A histidine, the only one in its chain, lies with two phenylalanines and an array of threonines and acidic residues in the site studied here, on a bacterial DUF2283 domain-containing protein.

Target sequence: MKIHYFADTDTLFIELSDRPSVRTEEINDLVTVDFDIEETLVGVTIESARNQVDLNSINILTNLELKTLQPV

Starting minibinder, 83 residues: DIRAIFFSFLDSDSLDYIKSFEKLGKEVLSELKKEGISEKVIESFLNMFNQKREIVIKSGGEKKKSKRMMRQVYFQLQIKLNQ

Structure prediction before any mutation:
Amino acid sequence: MKIHYFADTDTLFIELSDRPSVRTEEINDLVTVDFDIEETLVGVTIESARNQVDLNSINILTNLELKTLQPV
Amino acid sequence: DIRAIFFSFLDSDSLDYIKSFEKLGKEVLSELKKEGISEKVIESFLNMFNQKREIVIKSGGEKKKSKRMMRQVYFQLQIKLNQ
Repeated sequence: MKIHYFADTDTLFIELSDRPSVRTEEINDLVTVDFDIEETLVGVTIESARNQVDLNSINILTNLELKTLQPV
Repeated sequence: DIRAIFFSFLDSDSLDYIKSFEKLGKEVLSELKKEGISEKVIESFLNMFNQKREIVIKSGGEKKKSKRMMRQVYFQLQIKLNQ
């Protein structure tokens, strides 16, 4: 998963996979989603990102034991 | 220059945003071919461009949604060119 921030348009793009998008859907005026042929989410676009997301704090939190998240 | 093409369209007003969006696609495609961009990247661009074009058409060429889709085409192409 890759997270891209475009400062010139204040846009955050979350790339969930490299698979091609075949359908785009607007969730609201600030959020757009992209789906592949299997209807699996492949991208999320967040506009006005500085007002919607804390760009200085991106964390992945889980209910798993910490050692299972750290590869050998 | 790809960036110059996009900002030319983003910074201007149009009487017909469906035609304006289609013209953007043609100009960007021509520029990608001039720069020698691979056929795979061009095909990926066209697939993504057509999806955003469908949204512009469904909106009836509304200015706000049309420019939103132009911005999305711009940043998604930047990702493809940097890979």

All structures and effects on binding come from computer modelling, not measurement. Each trial alters the incumbent, the best binder so far.

Problem: What does Gln51→Arg in helix 3 do to the starting design?

Solution: It ranks about the same and is not kept. The model places neither version reliably on the target, leaving no contacts to compare.

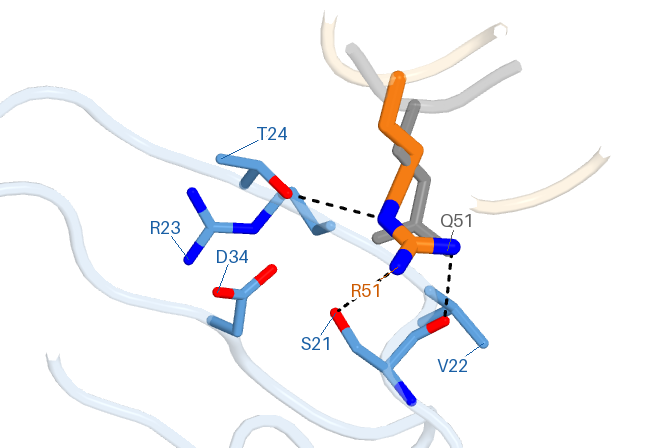
Gln51→Arg near target Ser21, Thr24 and Asp34, with the old side chain gray, the new orange and target residues blue. Only one of the repeated predictions is pictured each time, with dashes for its possible hydrogen bonds; the text goes by what most predictions agree on, which may be fewer bonds.

Problem: How does Phe75→Asn in helix 4 fare?

Solution: It is predicted to boost binding and is kept. A defined complex emerges, with Asn75 resting against target Phe6 and Thr9 and hydrogen-bonding to Thr9 and Thr11. A small amide probably suits these hydroxyls better than a bulky ring.

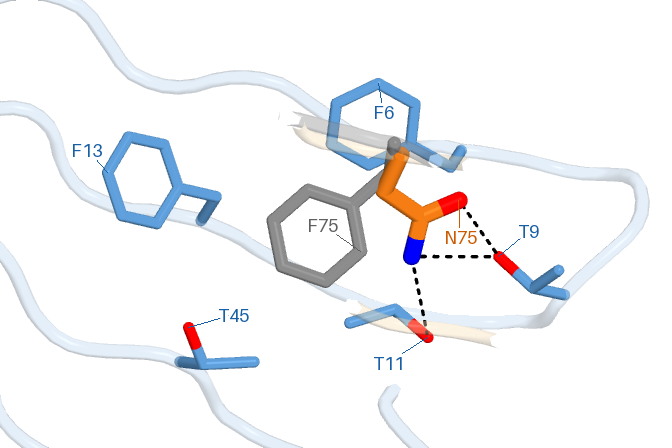
Phe75→Asn with target Phe6, Thr9 and Thr11.

Problem: What follows from Lys52→Leu in helix 3?

Solution: The modelled interaction gets weaker, so lysine stays. Leucine touches target Thr24 but cannot replace the salt bridge to Asp34, a likely cause of the decline.

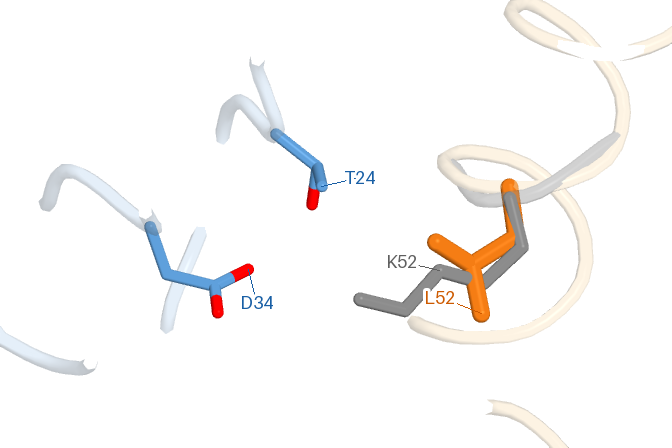
Lys52→Leu with target Thr24 and Asp34.

Problem: What does Gln51→Arg do with the binder's Asn75 in place?

Solution: It ranks better and joins the incumbent. Arginine keeps glutamine's hydrogen bonds to target Ser21 and Thr24, drops one to the Arg23 backbone, and extends its packing from Ser21 and Val22 to Arg23 and Thr24. This broader contact may outweigh losses elsewhere, including binder Lys52's salt bridge. The substitution apparently needs a settled complex to help.

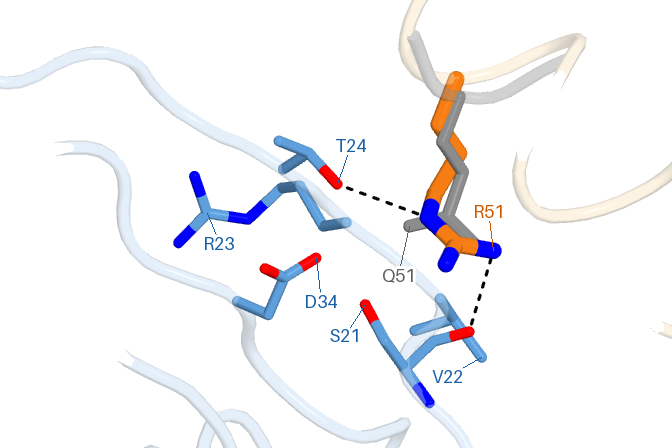
Gln51→Arg with target Ser21, Val22, Arg23 and Thr24.

Problem: What is the effect of Asp1→Ser at the binder's N-terminus?

Solution: The variant outperforms in silico and is retained. Neither residue makes lasting contact with the target, so the contacts do not explain the gain.

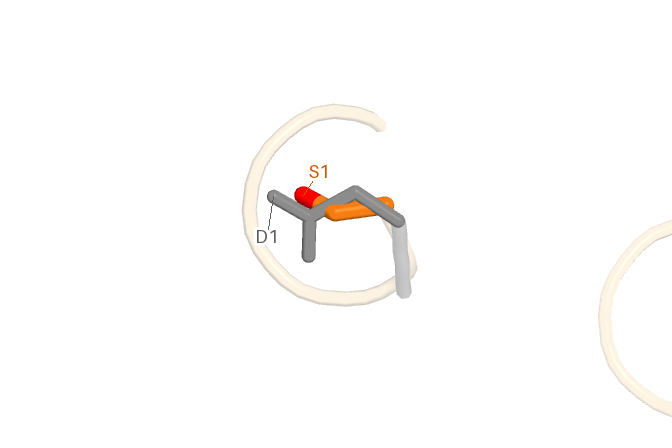
Asp1→Ser, with no target residue near enough to draw.

Problem: How does Gln72→His in helix 4 compare?

Solution: It ranks worse and is dropped. Both residues lie against target Thr32 and Thr45 and hydrogen-bond to Glu47, but only glutamine also bonds to Thr32. The rigid ring may be unable to satisfy both partners.

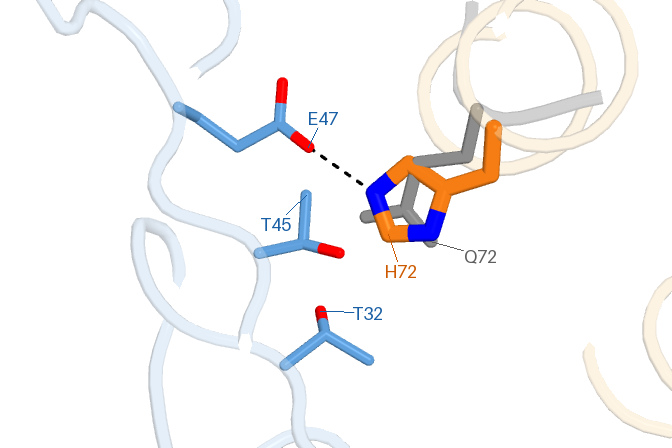
Gln72→His with target Thr32, Thr45 and Glu47.

Problem: What happens with Arg68→Lys in helix 4?

Solution: The modelled interaction gets stronger, and lysine is carried forward. It keeps the salt bridge to target Glu26, gives up the one to Asp29 and adds a hydrogen bond to the Asn28 backbone. Binder Lys64 now pairs with target Asp29, so two lysines may serve this acidic patch better than one arginine.

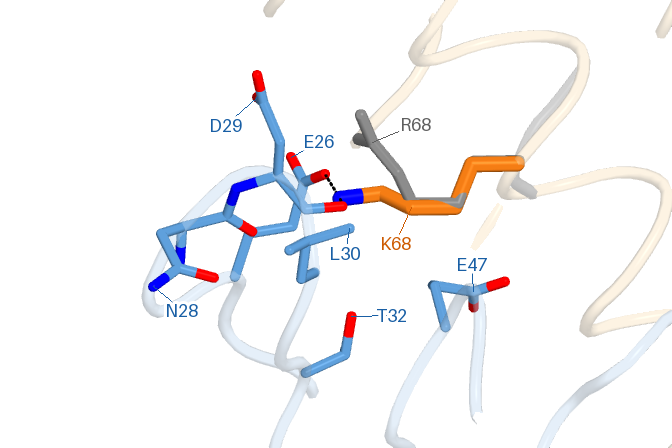
Arg68→Lys with target Glu26, Asn28, Asp29 and Glu47.

Problem: What comes of Ser44→Asp in helix 3?

Solution: Predicted binding is essentially unchanged, and serine stays. Neither side chain engages the target steadily, which may be why the charge matters little.

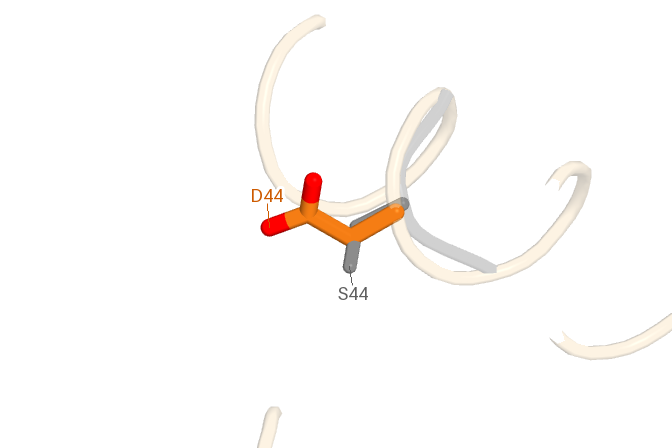
Ser44→Asp, with no target residue in range.

Problem: How does Phe7→Asp/Ile55→Asn/Lys68→Ile, in helices 1, 3 and 4, fare?

Solution: The design is far less likely to bind, by the model, and is discarded. No reliable complex remains. Previously, Phe7 touched target Asp8, Ile55 lay against target Thr24 and Glu26, and Lys68 paired with that glutamate. Charge repulsion, lost packing and a lost salt bridge could all contribute, but this trial cannot separate them.

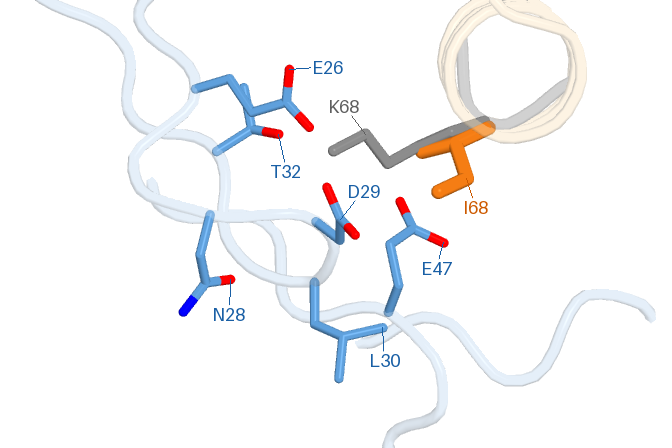
Lys68→Ile with target Glu26, Asp29 and Glu47.

Problem: What results from Glu54→Leu/Glu62→Asp/Lys65→Ser, in helix 3, the following loop and helix 4?

Solution: It ranks roughly level, and the incumbent stands. The first two positions have no stable target contact. Ser65 replaces a salt bridge to target Glu26 with a hydrogen bond, while binder Lys52 regains its bridge to target Asp34. Gains and losses may cancel.

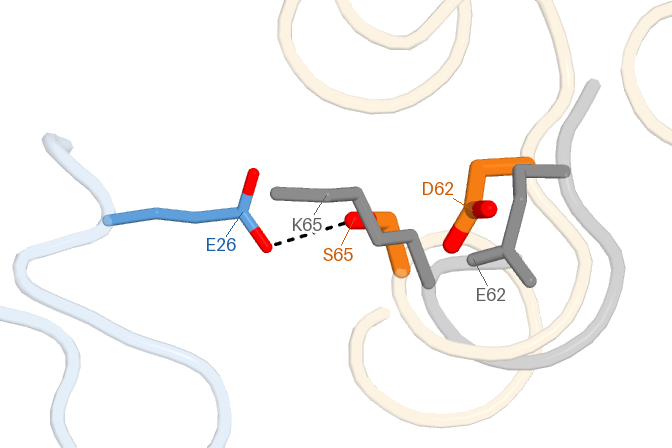
Lys65→Ser and Glu62→Asp with target Glu26.

Problem: What does Ser30→Lys in helix 2 do?

Solution: The ranking hardly moves, so it is not adopted. This position has no consistent partner on the target before or after.

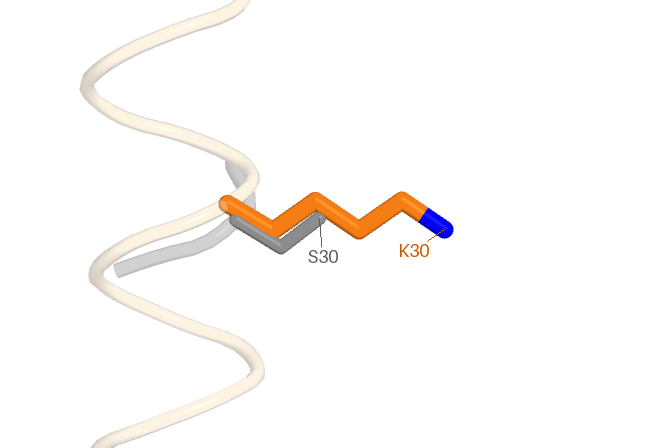
Ser30→Lys, with no target residue close enough to show.

Problem: How does Ile79→Thr in helix 4 compare?

Solution: It is predicted to diminish binding sharply, and isoleucine stays. Both residues touch target His4, Phe6 and Phe13, but the smaller, more polar threonine probably covers these aromatic rings poorly. The same neighbours need not mean an equally good fit.

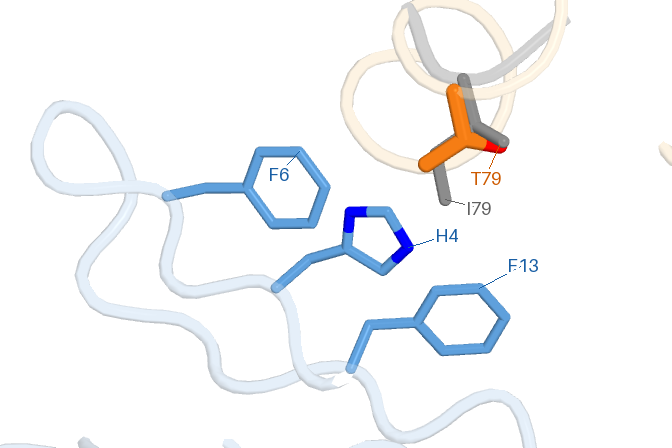
Ile79→Thr with target His4, Phe6 and Phe13.

Problem: What is the effect of Lys52→Ala in helix 3?

Solution: It underperforms in silico and is set aside. In the incumbent, lysine only grazes target Thr24 and Asp34, and alanine holds no contact. A positive charge near Asp34 may help even without a persistent salt bridge, consistent with the leucine result.

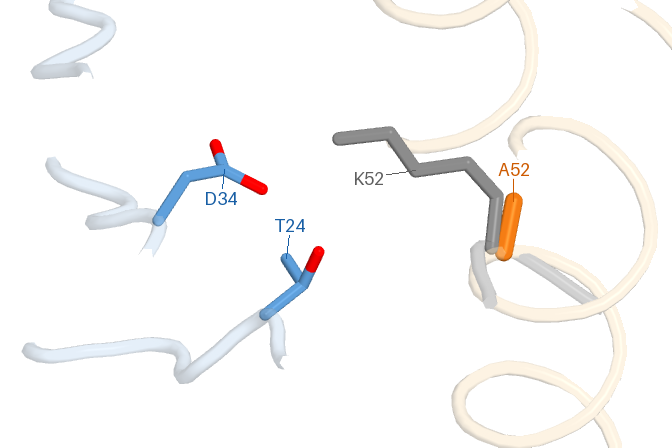
Lys52→Ala with target Thr24 and Asp34.

Problem: What happens with Gln72→Lys in helix 4?

Solution: The modelled interaction gets much weaker, so glutamine remains. Lysine forms a salt bridge with target Asp34 and a hydrogen bond to Thr45, but abandons the bonds to Thr32 and Glu47. Binder Arg51 also loses contacts. As with histidine, disturbing glutamine's hydrogen bonds seems costly, even when a salt bridge is gained.

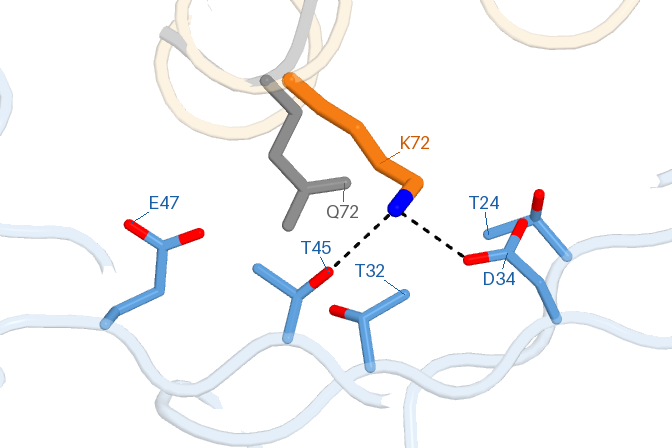
Gln72→Lys with target Thr32, Asp34, Thr45 and Glu47.

Problem: What follows from Tyr74→Thr in helix 4?

Solution: The variant is less likely to bind, by the model, and is dropped. Tyrosine lies against target Asp8 and Thr9 and hydrogen-bonds to Asp8. Threonine loses these contacts, presumably being too short to reach that loop.

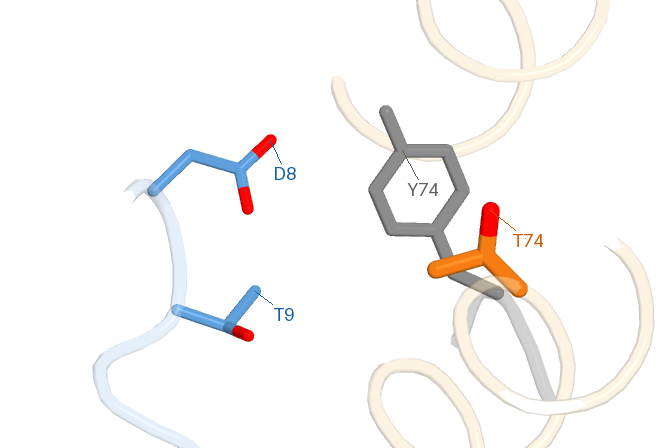
Tyr74→Thr with target Asp8 and Thr9.

Problem: How does Leu24→Ala/Ile55→Val/Lys65→Ser, in helices 2, 3 and 4, fare?

Solution: It ranks better and becomes the incumbent. Binder position 24 has no lasting target contact either way. Val55 preserves the packing against target Thr24 and Glu26, and Ser65 trades the salt bridge with that glutamate for a hydrogen bond. Binder Lys52 gains a hydrogen bond to target Thr24 and a salt bridge to Asp34, which may help. No single substitution can be credited, and Lys65→Ser also appeared in a neutral combination.

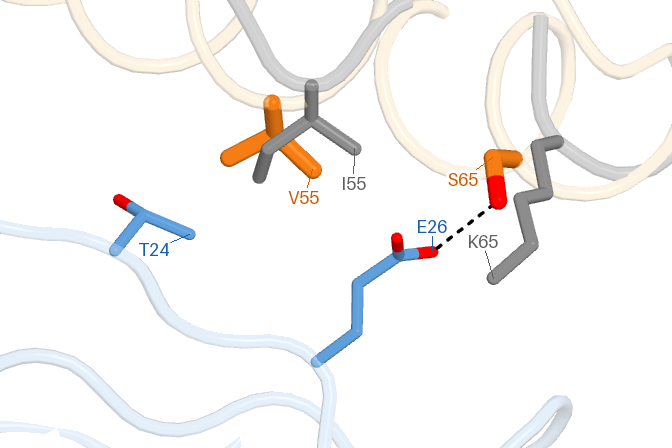
Ile55→Val and Lys65→Ser with target Thr24 and Glu26.

The best design overall carries Asp1→Ser/Leu24→Ala/Gln51→Arg/Ile55→Val/Lys65→Ser/Arg68→Lys/Phe75→Asn. It ranks far better than the start, and its interface is predicted with confidence.

Final sequence: SIRAIFFSFLDSDSLDYIKSFEKAGKEVLSELKKEGISEKVIESFLNMFNRKREVVIKSGGEKKSSKKMMRQVYNQLQIKLNQ

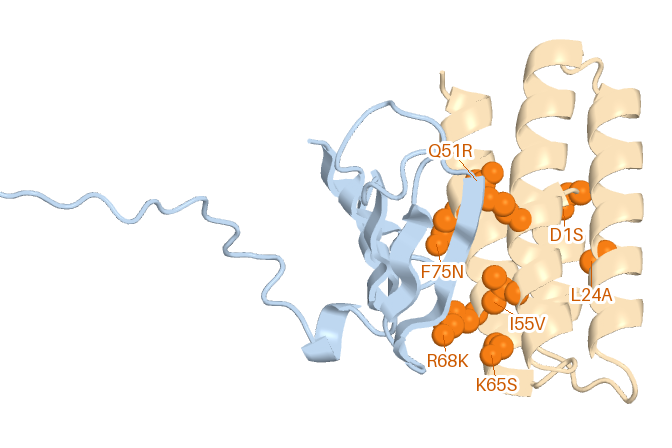
The final complex, with the target pale blue, the binder pale orange and side chains that differ from the start as orange spheres.

The predictions favor a binder that lays helix 4 against the target's strands. It should offer a sizeable hydrophobic side chain, such as Ile79, to target His4, Phe6 and Phe13, and a small amide, Asn75, to target Thr9. Binder Gln72 supplies hydrogen bonds to target Thr32 and Glu47, while the long, aromatic Tyr74 reaches the target's Asp8 loop.

Around these, the model favors positive charge: binder Lys64 and Lys68 facing target Asp29 and Glu26, and Arg51 and Lys52 on helix 3 near target Thr24 and Asp34. Binder Arg3 and Arg71 pair with target Asp8 and Glu47, though neither was varied. Isoleucine or valine provides packing at binder position 55.

By the same predictions, the binder should avoid phenylalanine at 75, threonine at 74 or 79, nonpolar replacements for Lys52, and histidine or lysine at 72, where well-placed hydrogen bonds appear to matter more than added charge.